# Editing a nanobody against a four-helix bundle

The starting design was a 122-residue nanobody, set against a four-helix bundle protein from Bacteria candidate phyla. Nothing was measured: a model predicted every structure and every effect on binding.

Target sequence: MFVFEKFPVYQLAEKLSRQIEDCVFNNPDIDFNIKNQLSRALTSITSNIAEGSGKFTGKDKKNFYIIARGSTHECVSLVKTLYNQKFINKEIYTSIYIDFETISKMLTGLIGAMMSR

Starting nanobody, numbered sequentially: QVQLVESGGGVVQAGGSLRLSCAASGSLSDIILMAWYRQAPGNVRRLVAAIFSQNGAENYEDSVRGRFTISRDNAENTVSLQMNSLKPEDTAIYYCNVMYLNSRTGQLENSWGQGTQVTVSS

This is the structural model for those sequences.
Amino acid sequence: MFVFEKFPVYQLAEKLSRQIEDCVFNNPDIDFNIKNQLSRALTSITSNIAEGSGKFTGKDKKNFYIIARGSTHECVSLVKTLYNQKFINKEIYTSIYIDFETISKMLTGLIGAMMSR
Amino acid sequence: QVQLVESGGGVVQAGGSLRLSCAASGSLSDIILMAWYRQAPGNVRRLVAAIFSQNGAENYEDSVRGRFTISRDNAENTVSLQMNSLKPEDTAIYYCNVMYLNSRTGQLENSWGQGTQVTVSS
């Protein structure tokens, strides 16, 4: 078991990826380019958390957590686009939005902890 | 290194409340987050709630959101879990967890409490 697998932020990102698979990737009416962009952004969140956890210095860890937070914001923008286009309903969109906001707050906490050394 | 002591478990009827407490001691300055996990019989240990030290960000498992509240008391170096509207499915051993940065190795590490039993009777 790698330590990053027990990070609450990593686990929430994995849960959210499964939820988005169900409501977005499995919907054939949604544009392939948006699906591809969202897939890359979702993968970037978890990959950068995992890679940052393996770095030696807090500064190097921080850089990867910053990228993960940027990818989180990208996911929000893409999901908001899908909501505005009526591909996901308000209830699902609100749940996804709250979870991404929570991920962003947790990453901010990790970034801050690396800086306050 | 961080040592953890849990308290507050017990037996309660469905709809009742319990407050778990976890006192942390040792090298506390490098704590990243404090959390509660639980393990029901025959299941793996799963996250219940976490609170980040730097900015107080909170995360909750879906089934407890709105019913459980995690909080940290900086003066006592304790983390607490207020559990309201308890259900039989909340029955489990509850474990306190701390994630901290080991500045010697550059690794994030976990410390665990011994666990405290919570039993919710119907």
């Amino acid at each position: 078991m790698f330590v990053f697998e027990k990070f609450p932020v990593y686990q929430l990102a994995e849960k959210l990826s499964r939820q988005i698979e169900d409501c977005v990737f499995n919907n054939p009416d949604i544009d392939f380019n948006i699906k591809n962009q969202l897939s890359r952004a979702l993968t970037s969140i978890t990959s950068n958390i995992a890679e940052g956890s393996g770095k030696f210095t807090g500064k190097d860890k921080k850089n990867f957590y910053i990228i993960a937070r940027g990818s989180t914001h990208e996911c929000v923008s893409l999901v908001k686009t899908l909501y505005n286009q009526k591909f996901i309903n308000k209830e699902i969109y609100t749940s996804i939005y709250i979870d991404f906001e929570t991920i962003s707050k947790m990453l901010t906490g990790l970034i801050g902890a690396m800086m306050s050394r | 290194q961080v040592q953890l002591v849990e308290s507050g478990g017990g037996v309660v009827q469905a709809g009742g409340s319990l407050r778990l407490s976890c006192a942390a001691s040792g090298s506390l300055s490098d704590i990243i987050l404090m959390a509660w996990y639980r393990q029901a019989p025959g299941n793996v240990r799963r996250l219940v709630a976490a609170i980040f030290s730097q900015n107080g960000a909170e995360n909750y498992e879906d089934s407890v959101r709105g019913r459980f509240t995690i909080s940290r008391d900086n003066a006592e170096n304790t983390v607490s879990l207020q559990m309201n509207s308890l259900k039989p499915e909340d029955t489990a051993i509850y474990y306190c967890n701390v994630m901290y940065l080991n500045s010697r190795t550059g690794q994030l590490e976990n410390s665990w409490g011994q666990g405290t039993q919570v039993t919710v009777s119907s």

The binder's CDR2 lay along the target helix running from Thr102 to Met114. Binder Leu33, Leu47 and Ala50 surrounded target Pro8, while CDR3 reached target Phe7, Lys61 and Arg117. Each mutant was built from and compared with the best design so far, called the reference.

## Asn55→Gly

Binder Asn55, in CDR2, hydrogen-bonded to the backbone of target Lys105. With glycine there, the complex was predicted to be far less stable. No reliable pose emerged, perhaps because the side chain had anchored the loop.

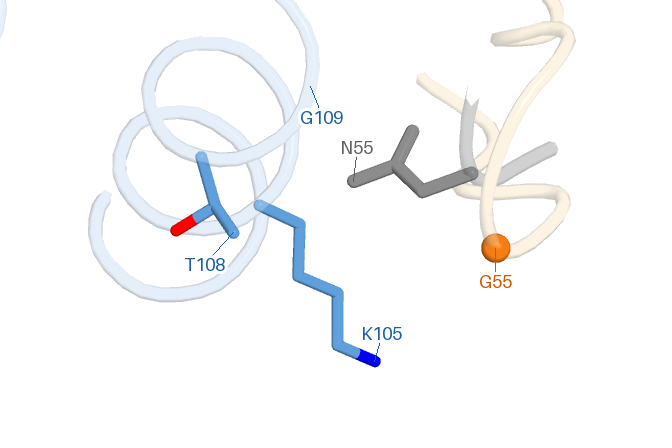
Asn55→Gly near target Lys105, with the old side chain gray, the new residue orange and the target blue. The close-ups each come from a single predicted structure, whose polar contacts are dashed; the text counts only contacts that most of the models share.

## Ile32→Arg and Met99→Gln

Ile32 in CDR1 grazed target Leu110, Ala113 and Met114; Met99 in CDR3 rested on target Phe7. This mutant was expected to bind far more weakly than the reference. Its placement was uncertain, and either polar replacement may have suited its nonpolar surroundings poorly.

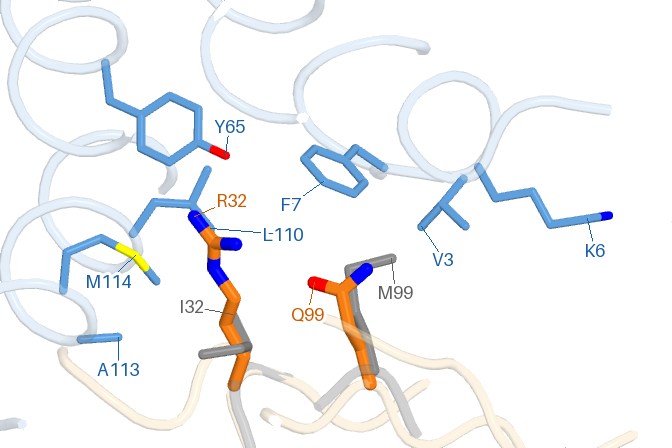
Ile32→Arg and Met99→Gln laid onto the earlier pose, near target Phe7 and Leu110.

## Phe52→Leu and Asn110→Asp

Phe52 in CDR2 lay against target Met106 and Leu110, and Asn110 in CDR3 brushed target Val3 and Lys6. The edits made for an essentially unchanged binder in the prediction, and were not kept. Leucine retained both partners and added target Gly109, while aspartate formed a salt bridge with target Lys6. These gains brought no net benefit.

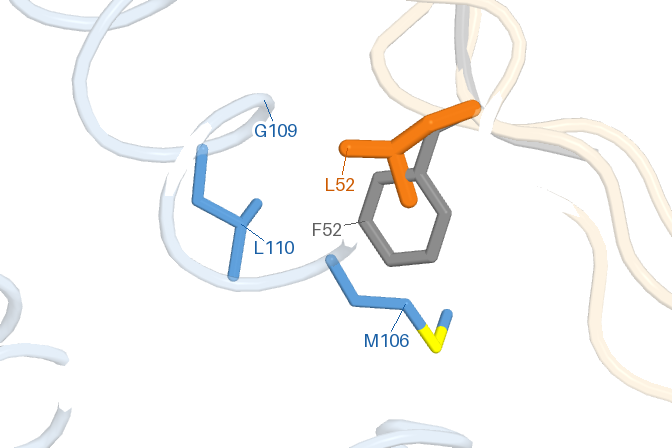
Phe52→Leu beside target Met106, Gly109 and Leu110.

## Gln54→Val and Ala57→Leu

In CDR2, Gln54 covered target Gly109 and Gly112, and Ala57 met target Lys105 and Met106. The mutant was a far weaker predicted binder, without a dependable pose. Branching or added bulk may have crowded the helix.

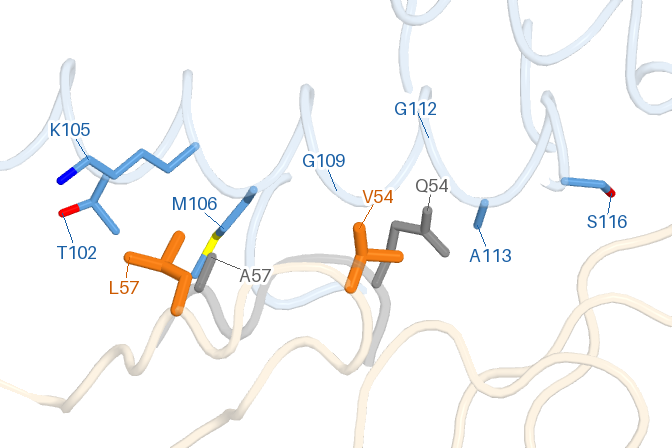
Gln54→Val and Ala57→Leu along target Lys105, Met106, Gly109 and Gly112.

## Asn55→Val

Valine replaced the asparagine bonded to target Lys105's backbone. The modelled complex was much less stable and could not be placed reliably. Valine's side chain cannot hydrogen-bond, a plausible cause.

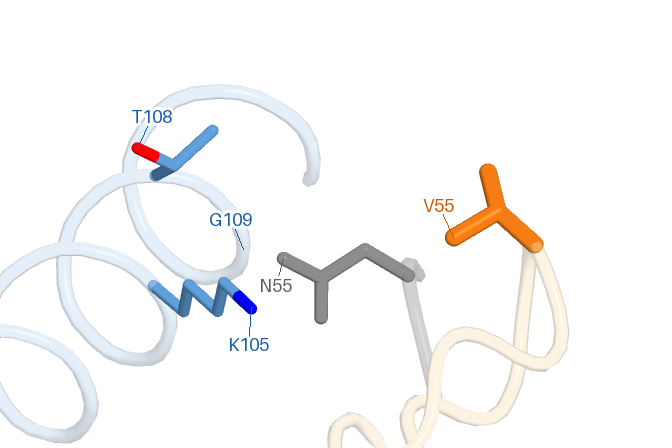
Asn55→Val near target Lys105, Thr108 and Gly109.

## Asn55→Thr

Threonine offered a hydroxyl in place of the same asparagine. Binding was expected to fall far below the reference's, and the pose was unresolved. With glycine and valine, this suggested that asparagine's particular reach and geometry mattered, beyond polarity alone.

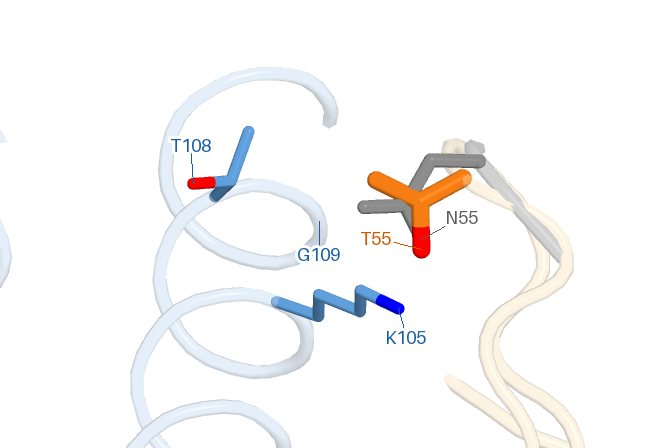
Asn55→Thr laid onto the earlier pose, near target Lys105.

## Ile32→Thr and Phe52→Leu

Both original residues touched target Leu110, Ile32 only lightly. The pair made for a much worse predicted binder with no settled pose. Leu52 had been tolerated earlier, so suspicion fell on the polar residue at 32, although it was never tested alone.

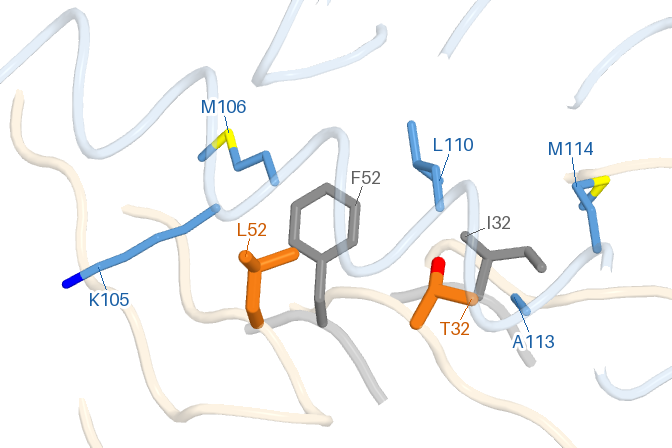
Ile32→Thr and Phe52→Leu near target Met106, Leu110 and Met114.

## Phe52→Leu and Leu108→Phe

Phe52 sat on target Met106 and Leu110, and Leu108 in CDR3 on target Phe7. This mutant was computed to be a far stronger binder and became the reference. Leu52 again added target Gly109, while Phe108 spanned target Phe7, Ser53, Lys61 and Met114. The larger ring plausibly filled spare room, though the edits were not separated.

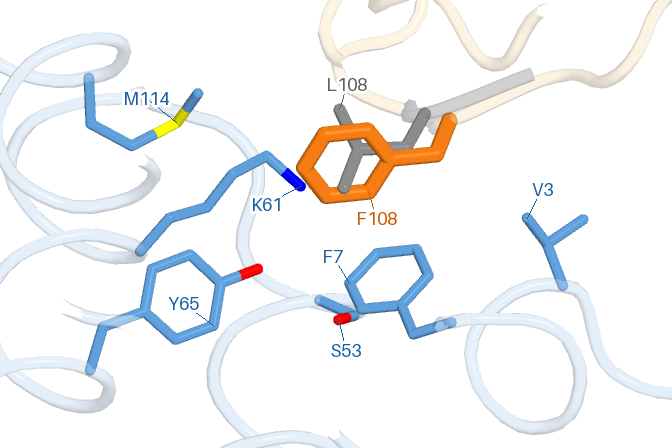
Leu108→Phe among target Phe7, Ser53, Lys61 and Met114.

## Gly106→Glu

The backbone of Gly106, in CDR3, hydrogen-bonded to target Lys61. With glutamate, the complex was predicted to be less stable. The bond disappeared, leaving faint contact with target Phe56 and Lys61. The loop may have needed glycine's flexibility.

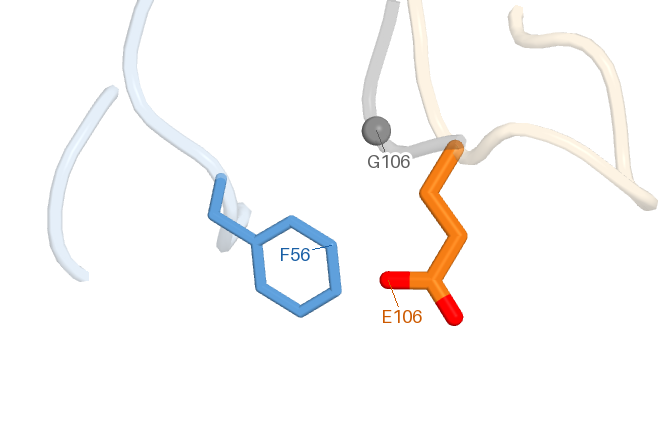
Gly106→Glu beside target Phe56.

## Leu101→Ile and Phe108→Leu

In CDR3, Leu101 skimmed target Lys61, Met114 and Arg117, while Phe108 filled the site by target Phe7. Much weaker binding was expected, and no trustworthy pose was found. Losing the ring probably hurt, but branching at 101 could also have contributed.

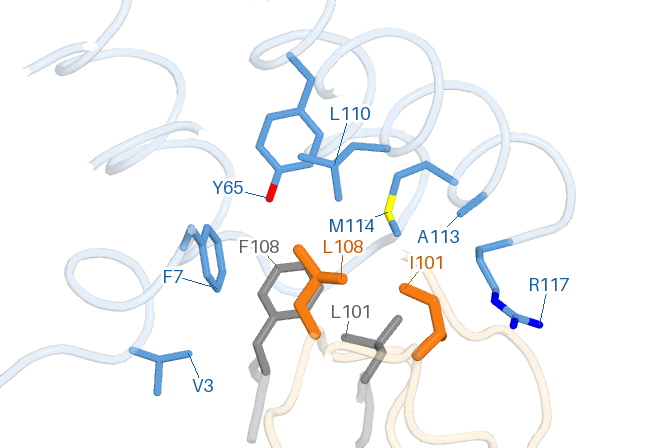
Leu101→Ile and Phe108→Leu near target Phe7, Met114 and Arg117.

## Glu58→Thr and Gly106→Glu

Glu58 in CDR2 lightly touched target Thr102, and Gly106 bonded to target Lys61. The edits made for a worse modelled binder. Thr58 stayed marginal, while Glu106 kept the backbone bond and added one to target Gly58's backbone. Hydrogen bonding therefore did not explain the loss; strain from replacing glycine might.

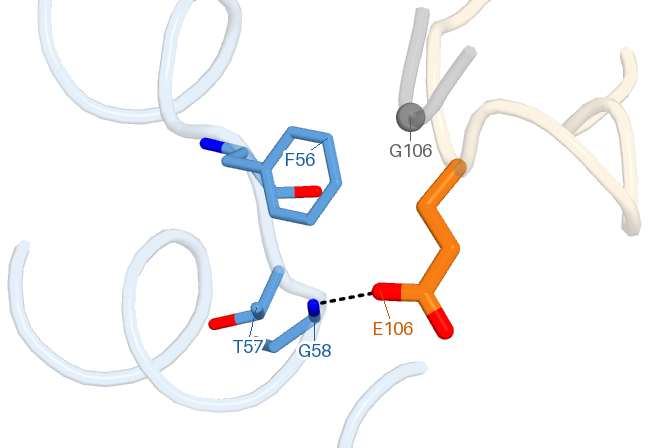
Gly106→Glu beside target Phe56, Thr57 and Gly58.

## Leu101→Phe and Ser103→Arg

Leu101 lay loosely by target Lys61 and Arg117, whereas Ser103 in CDR3 had no lasting partner. The mutant was a far weaker predicted binder, and its pose was undetermined. A bulky ring or an extra positive charge may have disturbed this basic patch.

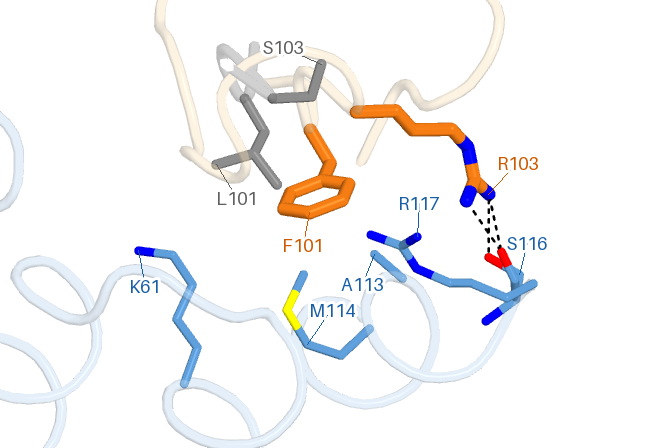
Leu101→Phe and Ser103→Arg near target Lys61, Met114 and Arg117.

## Ser103→Arg and Gly106→Glu

These edits replaced the unengaged serine and the glycine bonded to target Lys61. The computed complex was far less stable. Arg103 and Glu106 bonded to the backbones of target Ala113 and Gly58, respectively, but the pose shifted. Binder Asp30 lost its salt bridge to target Arg117, and binder Arg46 approached the like-charged target Arg18. The new bonds apparently cost more than they supplied.

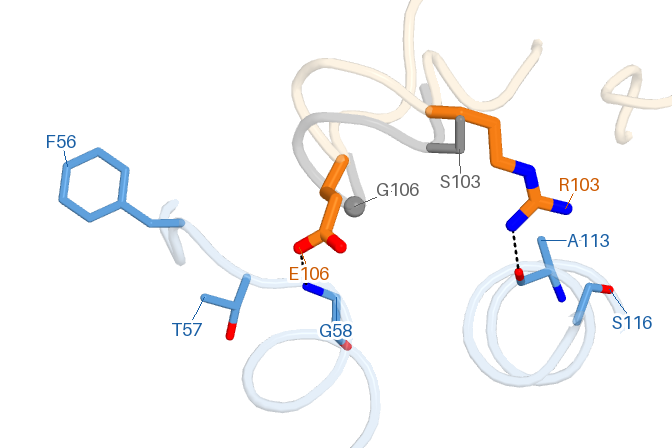
Ser103→Arg and Gly106→Glu near target Gly58 and Ala113, with the old binder laid onto the new pose.

## Leu101→Phe and Gly106→Glu

Leu101 and Gly106 both bordered target Lys61. Far weaker binding was expected, with no credible placement. Glu106 had been unfavorable alone, and the ring at 101 may have compounded that.

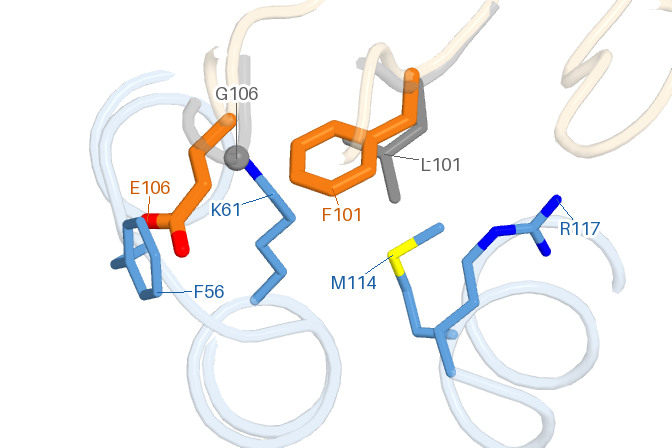
Leu101→Phe and Gly106→Glu laid onto the earlier pose, near target Phe56, Lys61 and Arg117.

## Leu101→Glu and Asn110→Glu

Leu101 made glancing contact with target Lys61, Met114 and Arg117, as did Asn110 with target Val3 and Lys6. The pair made for a better predicted binder and became the reference. Glu101 formed salt bridges with target Lys61 and Arg117, and Glu110 with target Lys6, which binder Trp112 no longer contacted. Charge complementarity was the likely reason, though neither glutamate could be credited alone.

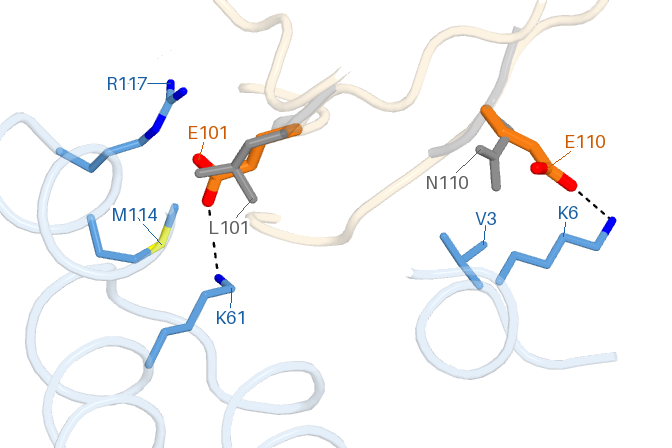
Leu101→Glu and Asn110→Glu with target Lys6, Lys61 and Arg117.

## Ser103→Arg

Ser103 still had no steady contact with the target. The arginine mutant was predicted to be about as effective a binder, and was not kept. Arginine found no partner either, suggesting that its earlier losses owed more to the accompanying edits.

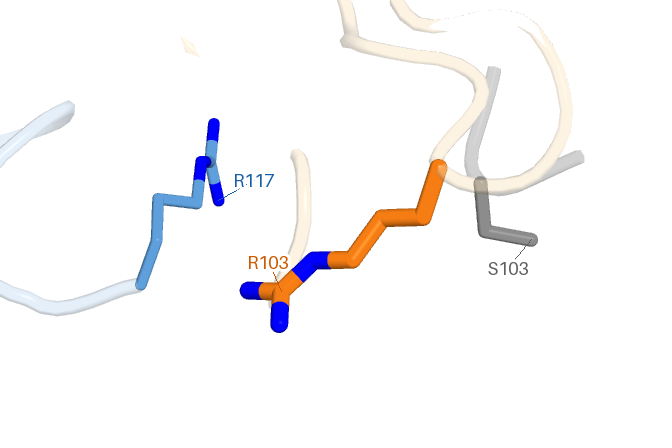
Ser103→Arg near target Arg117.

## Leu52→Met

Binder Leu52 rested on target Met106, Gly109 and Leu110. With methionine, the complex was predicted to be more stable, and this became the reference. Met52 touched only target Met106 and Leu110, so the contacts did not explain the gain; its flexible chain may have fitted more comfortably.

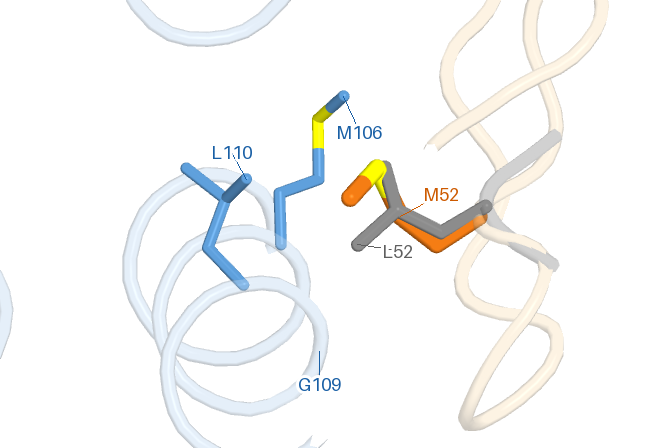
Leu52→Met against target Met106, Gly109 and Leu110.

## Ala57→Pro and Asn59→Val

In CDR2, Ala57 met target Lys105 and Met106, and Asn59 met target Thr102 and Met106. The mutant was expected to bind far more weakly. Pro57 kept its partners and Val59 exchanged target Thr102 for Pro8, but binder Gln54 lost target Gly109, Gly112 and Ala113. Either edit may have reshaped the loop.

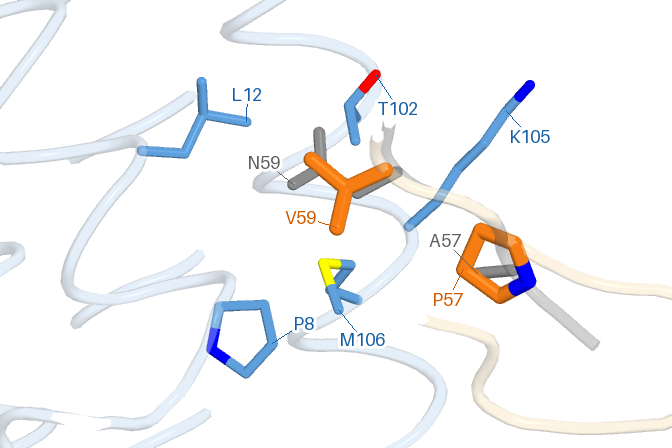
Ala57→Pro and Asn59→Val near target Pro8, Thr102, Lys105 and Met106.

## The final design

The best design carried Phe52→Met, Leu101→Glu, Leu108→Phe and Asn110→Glu. It was predicted to bind far better than the start, with a confidently modelled interface.

Final nanobody: QVQLVESGGGVVQAGGSLRLSCAASGSLSDIILMAWYRQAPGNVRRLVAAIMSQNGAENYEDSVRGRFTISRDNAENTVSLQMNSLKPEDTAIYYCNVMYENSRTGQFEESWGQGTQVTVSS

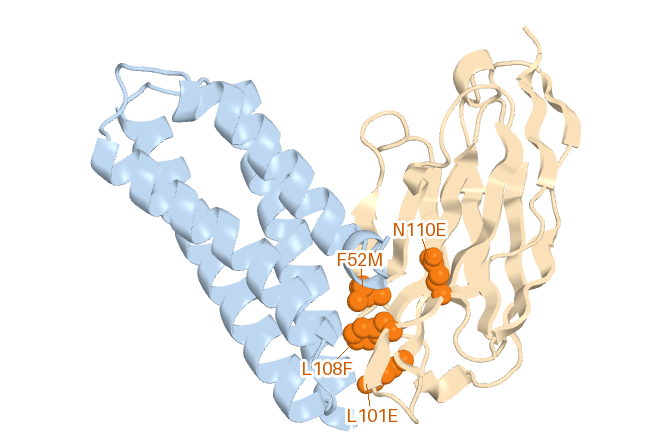
The final complex, with the target pale blue, the binder pale orange and the changed side chains as orange spheres.

## What this target wants

The predictions favored nonpolar side chains on the target's nonpolar patches: methionine at binder position 52 against target Met106 and Leu110, and phenylalanine at 108 beside target Phe7 and Met114. They also favored glutamates at 101 and 110, tested together, facing target Lys61, Arg117 and Lys6. Binder Asn55 and Gly106, both hydrogen-bonding partners, were best left alone, and the untested cradle around target Pro8 persisted.

The predictions argued against glycine, valine or threonine at binder position 55 and glutamate at 106. On the weaker evidence of paired edits, they also discouraged polar replacements at 32 and 99, isoleucine or phenylalanine at 101, and branched or rigid replacements at 54, 57 and 59.